Reading a minibinder interface, mutation by mutation

Our target is the 50S ribosomal protein L7 serine acetyltransferase from Ktedonobacterales, possibly just one domain of it, and our binder is a 63-residue minibinder. Every call on binding here is a forecast drawn from a modelled interface, and the structures are computed too; nothing has been measured.

The target sequence: MSGLALKIQVDDEIELRLNEVRYADEYLALILRNLEYLQEWMPWAAFEQTPTSLRAYMQNTMLQFVEGKGLPTNLWYRGQFAGTIGFSRMSHEQRMAEIGYWLDKDLQGRGIITKACRTLVDYAFQEYGFNKVEIHAAAGNKPSRSVAERLGFTQEGILRQVEWLKGKPHDMVVYGMLASEWTHK

The starting design: MDLADELQEELKKAKNPEEVEKVARKAKRMYDRLSRSGGDNNNSDAYFFLYAIALEILEKMRE

Let's look at how the starting design sits. Most of the contact comes from the binder's third helix, where A46, F48, F49 and L50 lie against a target surface built from W44, F47, S53, A56 and Y57. Further along, the binder's E56 hydrogen-bonds to the target's T50. At the other edge, the loop before this helix and its first residues meet the polar target residues S88, E98 and E163. The first helix adds A4 and Q8 against F47, and D2 rests on W164. Each mutant below is built on the running best, meaning the best design so far.

1. The first mutant is F49W + E56M, both on the third helix. F49 sits among the target's W44, Q49, S53, L54 and Y57, while E56 hydrogen-bonds to T50 and touches T52. F49W + E56M, when placed in the running best, is predicted to shift binding to the target unfavorably, and by a large margin, so the starting design stays. The model can't place this mutant with confidence, so there are no new contacts to read. Perhaps the larger tryptophan fits poorly, or the lost carboxylate matters; the pair can't say which.

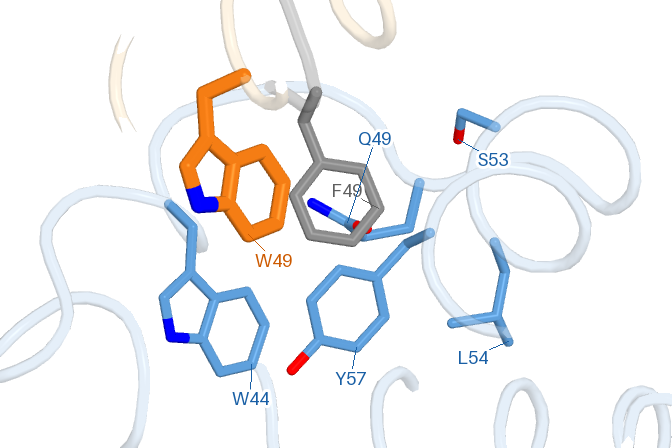
Close-up of F49W, with the old side chain in gray, the new one in orange, and the target's W44, Q49, S53, L54 and Y57 in blue. The close-ups each come from a single predicted structure, whose polar contacts are dashed; the text goes by what most predictions agree on, which may be fewer bonds.

2. Next comes N41S + A52M. N41, at the start of the third helix, hydrogen-bonds to the target's S88 and E98; A52, further along, touches only S53. It would seem that N41S + A52M leaves predicted affinity for the target higher, and both mutations carry forward. S41 now makes only slight contact with S88, while M52 reaches both S53 and A56. The longer, greasy methionine probably helps by covering more surface, though the two changes aren't separated.

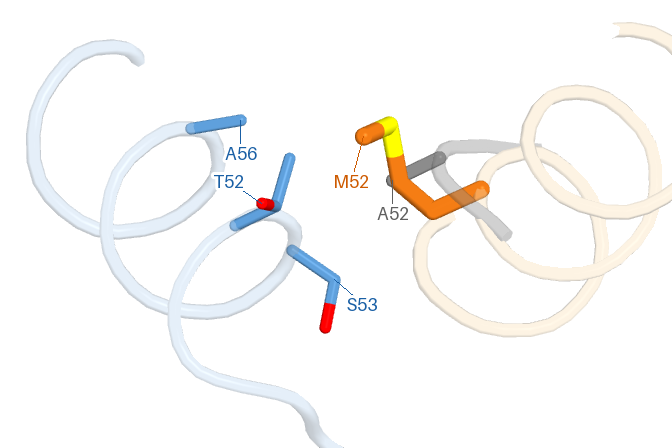
Close-up of A52M beside the target's T52, S53 and A56.

3. Now D40P + E56L. D40, in the loop before the third helix, is an acid close to two target acids, E98 and E163. E56 still hydrogen-bonds to T50. The model suggests that D40P + E56L leaves affinity for the target much lower than before, so the running best stands. Again there is no trustworthy pose. Leucine can't replace the hydrogen bond of E56, and proline may stiffen the loop badly, but we can't divide the blame.

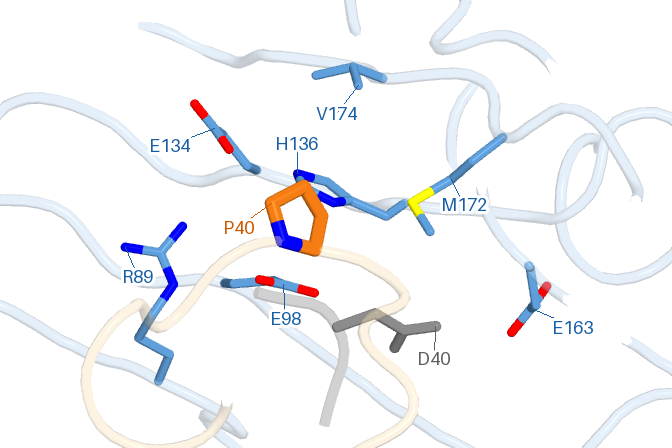
D40P laid onto the earlier design's pose, near the target's R89, E98, E134, H136, E163, M172 and V174.

4. A single mutation this time, I53N. I53 is on the third helix, resting against the target's F47 and E48. I53N, when placed in the running best, is predicted to shift binding to the target favorably, and it is kept. The N53 side chain hydrogen-bonds to the backbone of E48, and the binder's E56 regains its contact with T52. A polar side chain plausibly suits this spot because it can satisfy a polar backbone group that isoleucine cannot.

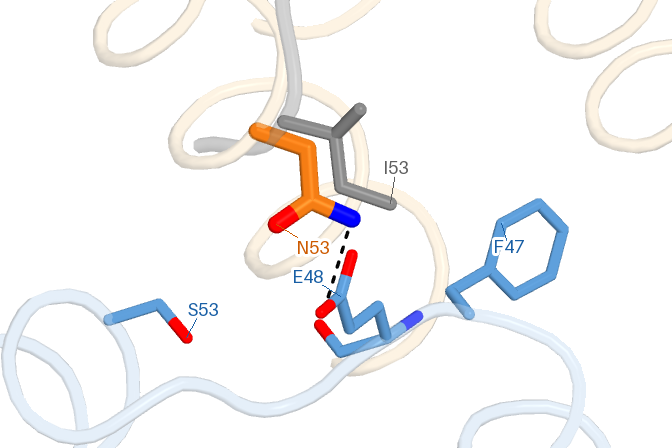
Close-up of I53N with the target's F47, E48 and S53.

5. Here we have Q8N + M52Q. Q8, on the first helix, touches the target's F47; M52 covers S53 and A56. It would seem that Q8N + M52Q leaves predicted affinity for the target about where it was, and neither mutation is adopted. Both new residues keep the same target neighbors. Glutamine is nearly as long as methionine, which may be why it holds the same ground.

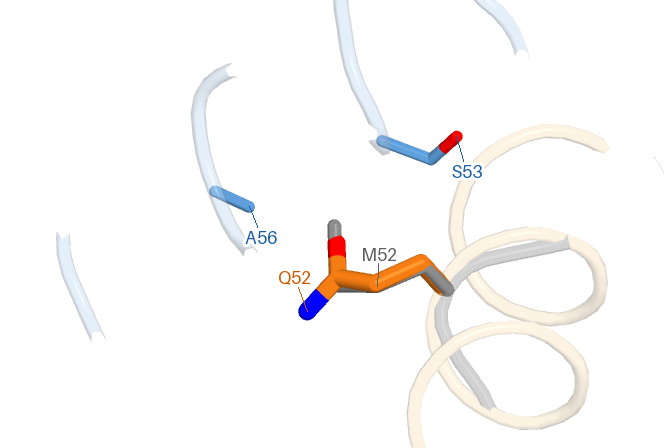
Close-up of M52Q against the target's S53 and A56.

6. The next mutant is F48N + E56L. F48 lies against the target's A56, Y57 and N60, and E56 hydrogen-bonds to T50 while touching T50 and T52. The model suggests that F48N + E56L leaves affinity for the target far lower than before, so the running best is unchanged. The pose is too uncertain to read. Asparagine gives up a broad aromatic surface and leucine gives up a hydrogen bond; either loss, or both, could be responsible.

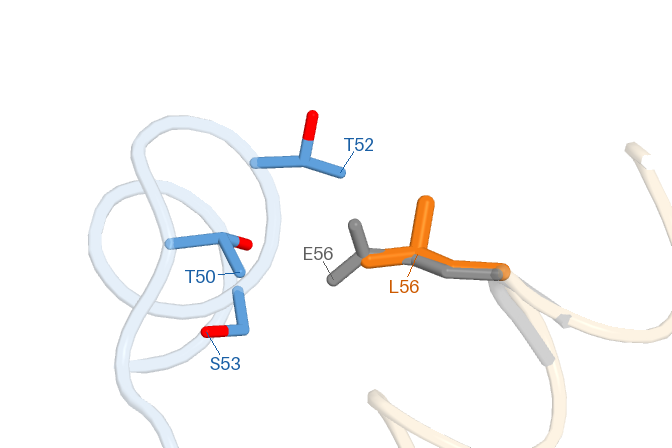
E56L laid onto the earlier design's pose, near the target's T50, T52 and S53.

7. Now S41Y + E56S. S41 makes only slight contact with the target's S88, and E56 has the T50 and T52 contacts we have just seen. S41Y + E56S, when placed in the running best, is predicted to shift binding to the target unfavorably, and it is set aside. Y41 finds new neighbors in L159 and V162, but S56 holds nothing steadily, and the binder's N42 loses its contact with P43 and its hydrogen bond to W44. Short serine probably can't do the work of E56, though the bulky tyrosine may also disturb its surroundings.

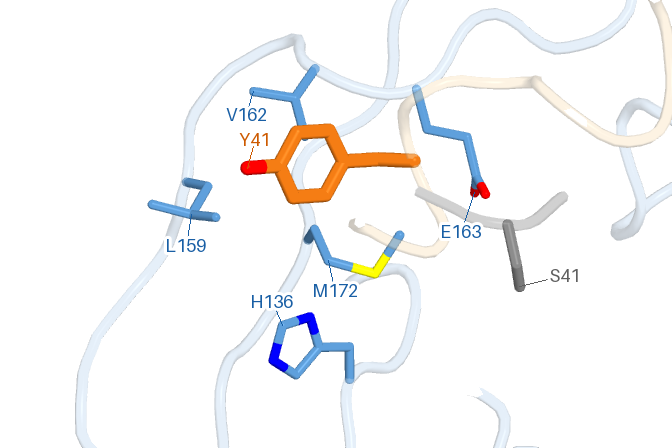
S41Y in the new pose with the old binder laid over it, near the target's H136, L159, V162, E163 and M172.

8. We turn to S35E + N43M. S35, on the second helix, has no steady target contact, and N43, early in the third, only grazes P43, V162 and E163. It would seem that S35E + N43M leaves predicted affinity for the target higher, and both mutations join the running best. E35 forms a salt bridge with R89 and a hydrogen bond to Q64, while M43 settles against P43 and E163. Opposite charges at 35 and more greasy surface at 43 both look useful, but their shares are unknown.

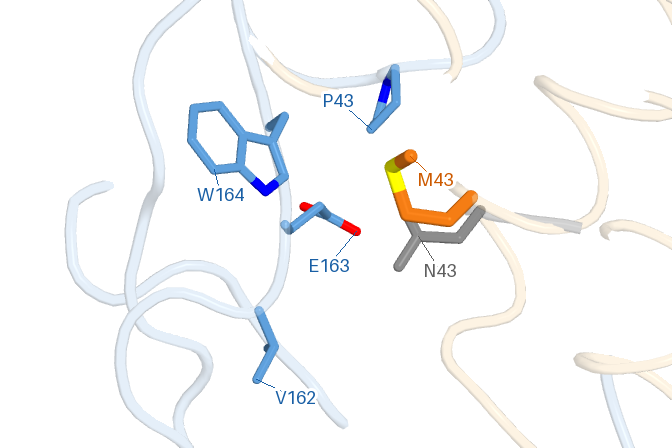
Close-up of N43M with the target's P43, V162, E163 and W164.

9. This mutant is D2P + S44A. D2, in the loop at the binder's start, touches W164; S44, on the third helix, barely meets R89. The model suggests that D2P + S44A leaves affinity for the target about where it was, so the running best is kept. P2 still touches W164, and A44 has no steady contact. With so little resting on S44, its loss is plausibly cheap.

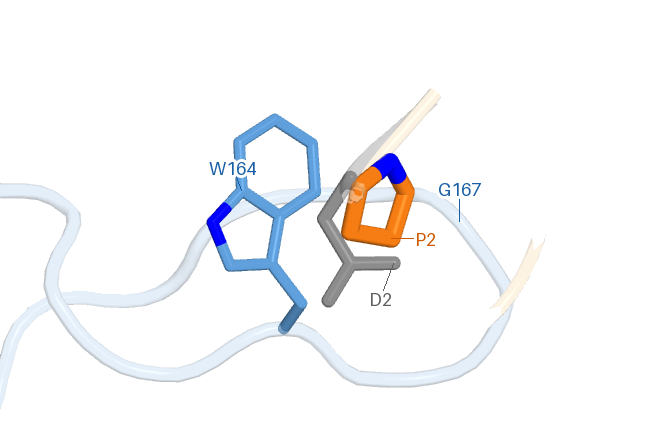
Close-up of D2P with the target's W164 and G167.

10. Next, A46P alone. A46 is on the third helix, against the target's P43, W44 and F47. A46P, when placed in the running best, is predicted to shift binding to the target unfavorably, and A46 stays. P46 keeps all three neighbors, yet elsewhere the E35 salt bridge with R89 and Y31's hydrogen bond to Q64 disappear. Proline fits poorly inside helices, so the harm may come through the binder's shape.

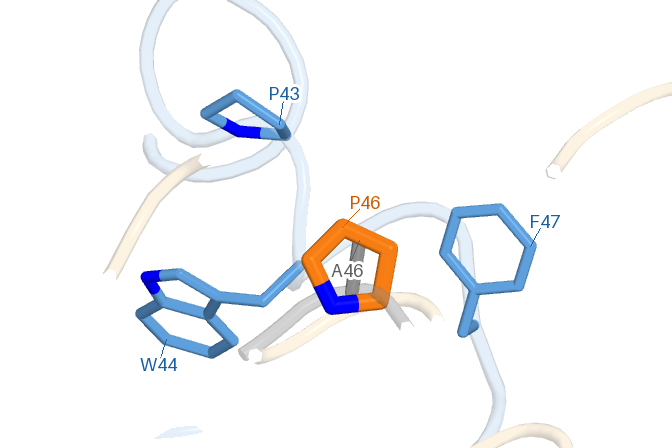
Close-up of A46P with the target's P43, W44 and F47.

11. Now D40S + L55V. D40 lies against E163 despite their like charges, and L55, on the third helix, has no steady target contact. It would seem that D40S + L55V leaves predicted affinity for the target much as it was, and neither is carried forward. S40 hydrogen-bonds to E163, but N53 loses its bond to the backbone of E48. Easing the charge clash could be offset by that loss.

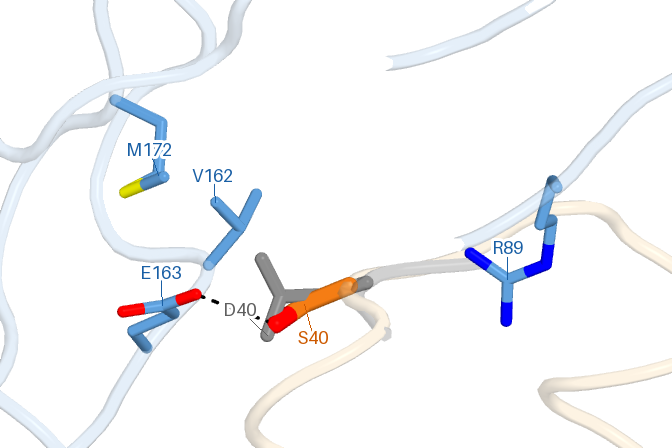
Close-up of D40S with the target's R89, V162, E163 and M172.

12. F49L comes by itself. In the running best, F49 lies among the target's Q49, S53, L54 and Y57. The model suggests that F49L leaves affinity for the target lower than before, so F49 remains. L49 touches F47 instead of those four residues, and two hydrogen bonds gained elsewhere, S41 to E98 and N53 to S53, don't make up for it. Leucine probably lacks the flat aromatic surface this spot uses.

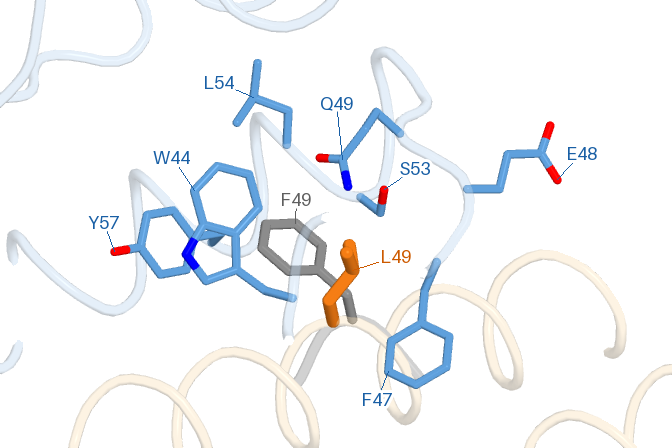
Close-up of F49L with the target's W44, F47, E48, Q49, S53, L54 and Y57.

13. Here is D2P + D40P. D2 touches W164, and D40 is the loop acid beside E163. D2P + D40P, when placed in the running best, is predicted to shift binding to the target unfavorably, and the running best holds. P2 touches W164 and G167, and P40 moves onto V162 and M172. The contacts alone don't explain the drop; a loop stiffened by proline is one possibility.

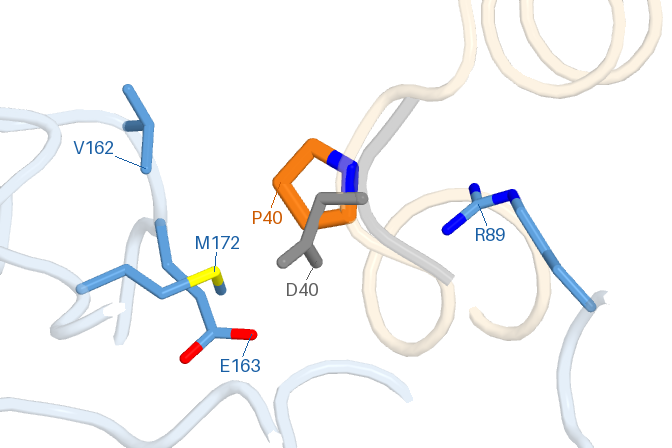
Close-up of D40P with the target's R89, V162, E163 and M172.

14. The next mutant is D2S + N42D. D2 touches W164; N42, early in the third helix, lies against P43, W44 and E163 and hydrogen-bonds to E163. It would seem that D2S + N42D leaves predicted affinity for the target roughly where it was, so nothing changes. S2 keeps W164. D42 keeps P43 and W44 but now puts a negative charge near E163, a likely cost that the overall prediction doesn't show.

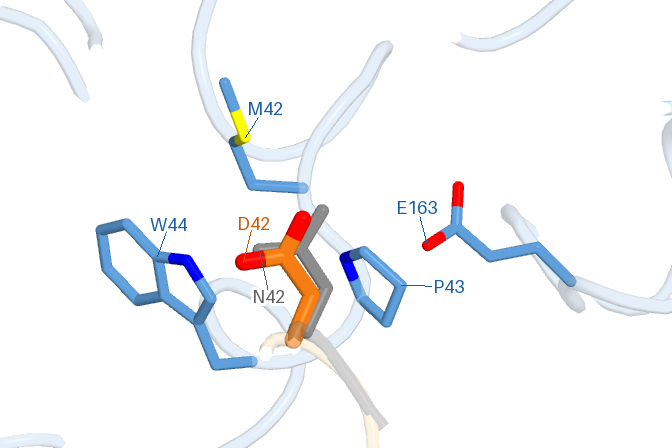
Close-up of N42D with the target's M42, P43, W44 and E163.

15. Now K26D + D40S. K26, on the second helix, has no steady target contact, and D40 is again beside E163. The model suggests that K26D + D40S leaves affinity for the target about where it was, and the running best stays. D26 also touches nothing, while S40 hydrogen-bonds to E163. Serine's small, uncharged side chain seems acceptable here.

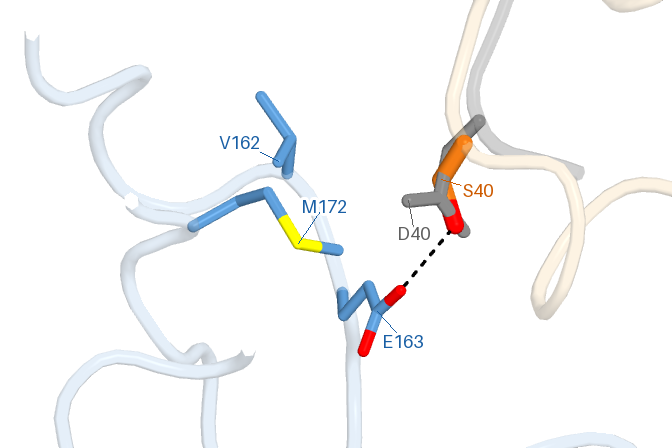
Close-up of D40S with the target's V162, E163 and M172.

16. Q8D is next, a single mutation on the first helix, where Q8 touches F47. Q8D, when placed in the running best, is predicted to leave binding to the target about where it was, and Q8 is retained. D8 still touches F47, although the binder's L50 loses its own contact there. Position 8 probably sits at the edge, where the exact side chain matters little.

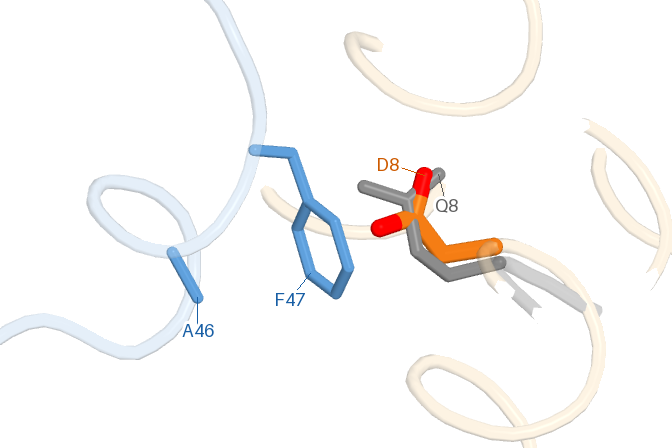
Close-up of Q8D with the target's A46 and F47.

17. Last, D2P alone, with D2 on W164 as before. It would seem that D2P leaves predicted affinity for the target about where it was, and D2 stays. P2 keeps W164, while M43 loses its contact with E163. This also sharpens the earlier double mutant: since D2P alone costs little, D40P is the likelier source of that drop.

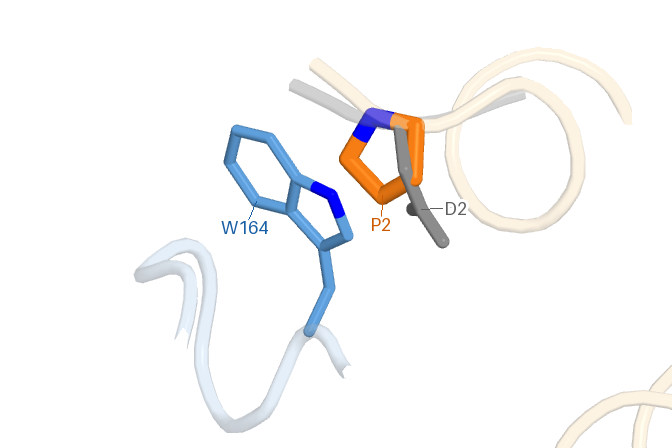
Close-up of D2P with the target's W164.

So the overall best is the design carrying S35E, N41S, N43M, A52M and I53N, and it is predicted to bind far better than the start.

The final design: MDLADELQEELKKAKNPEEVEKVARKAKRMYDRLERSGGDSNMSDAYFFLYMNALEILEKMRE

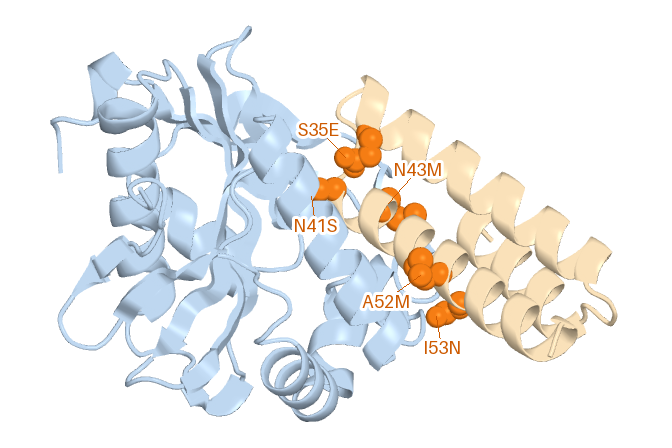
The whole final complex, with the target in pale blue, the binder in pale orange, and the side chains that differ from the start as orange spheres.

What does this target want from a binder? The predictions favor an aromatic core on the third helix. F49 should stay phenylalanine: leucine alone is worse, and tryptophan fares badly in a pair. F48 probably needs its aromatic ring too, though it is tested only alongside a change at 56. E56 looks worth keeping for its bond to T50; methionine, leucine and serine all appear in weaker mutants, but never alone.

Around that core, position 53 favors asparagine, which reaches the backbone of E48. Position 52 seems to want a long side chain, methionine or perhaps glutamine, over S53 and A56. An acid at 35 to pair with R89 and a methionine at 43 against P43 look good together. Serine is acceptable at 41, while tyrosine there is doubtful.

Avoid proline at 46, and most likely at 40, where aspartate and serine do about equally well. Positions 2 and 8 are forgiving, so effort is better spent on the third helix.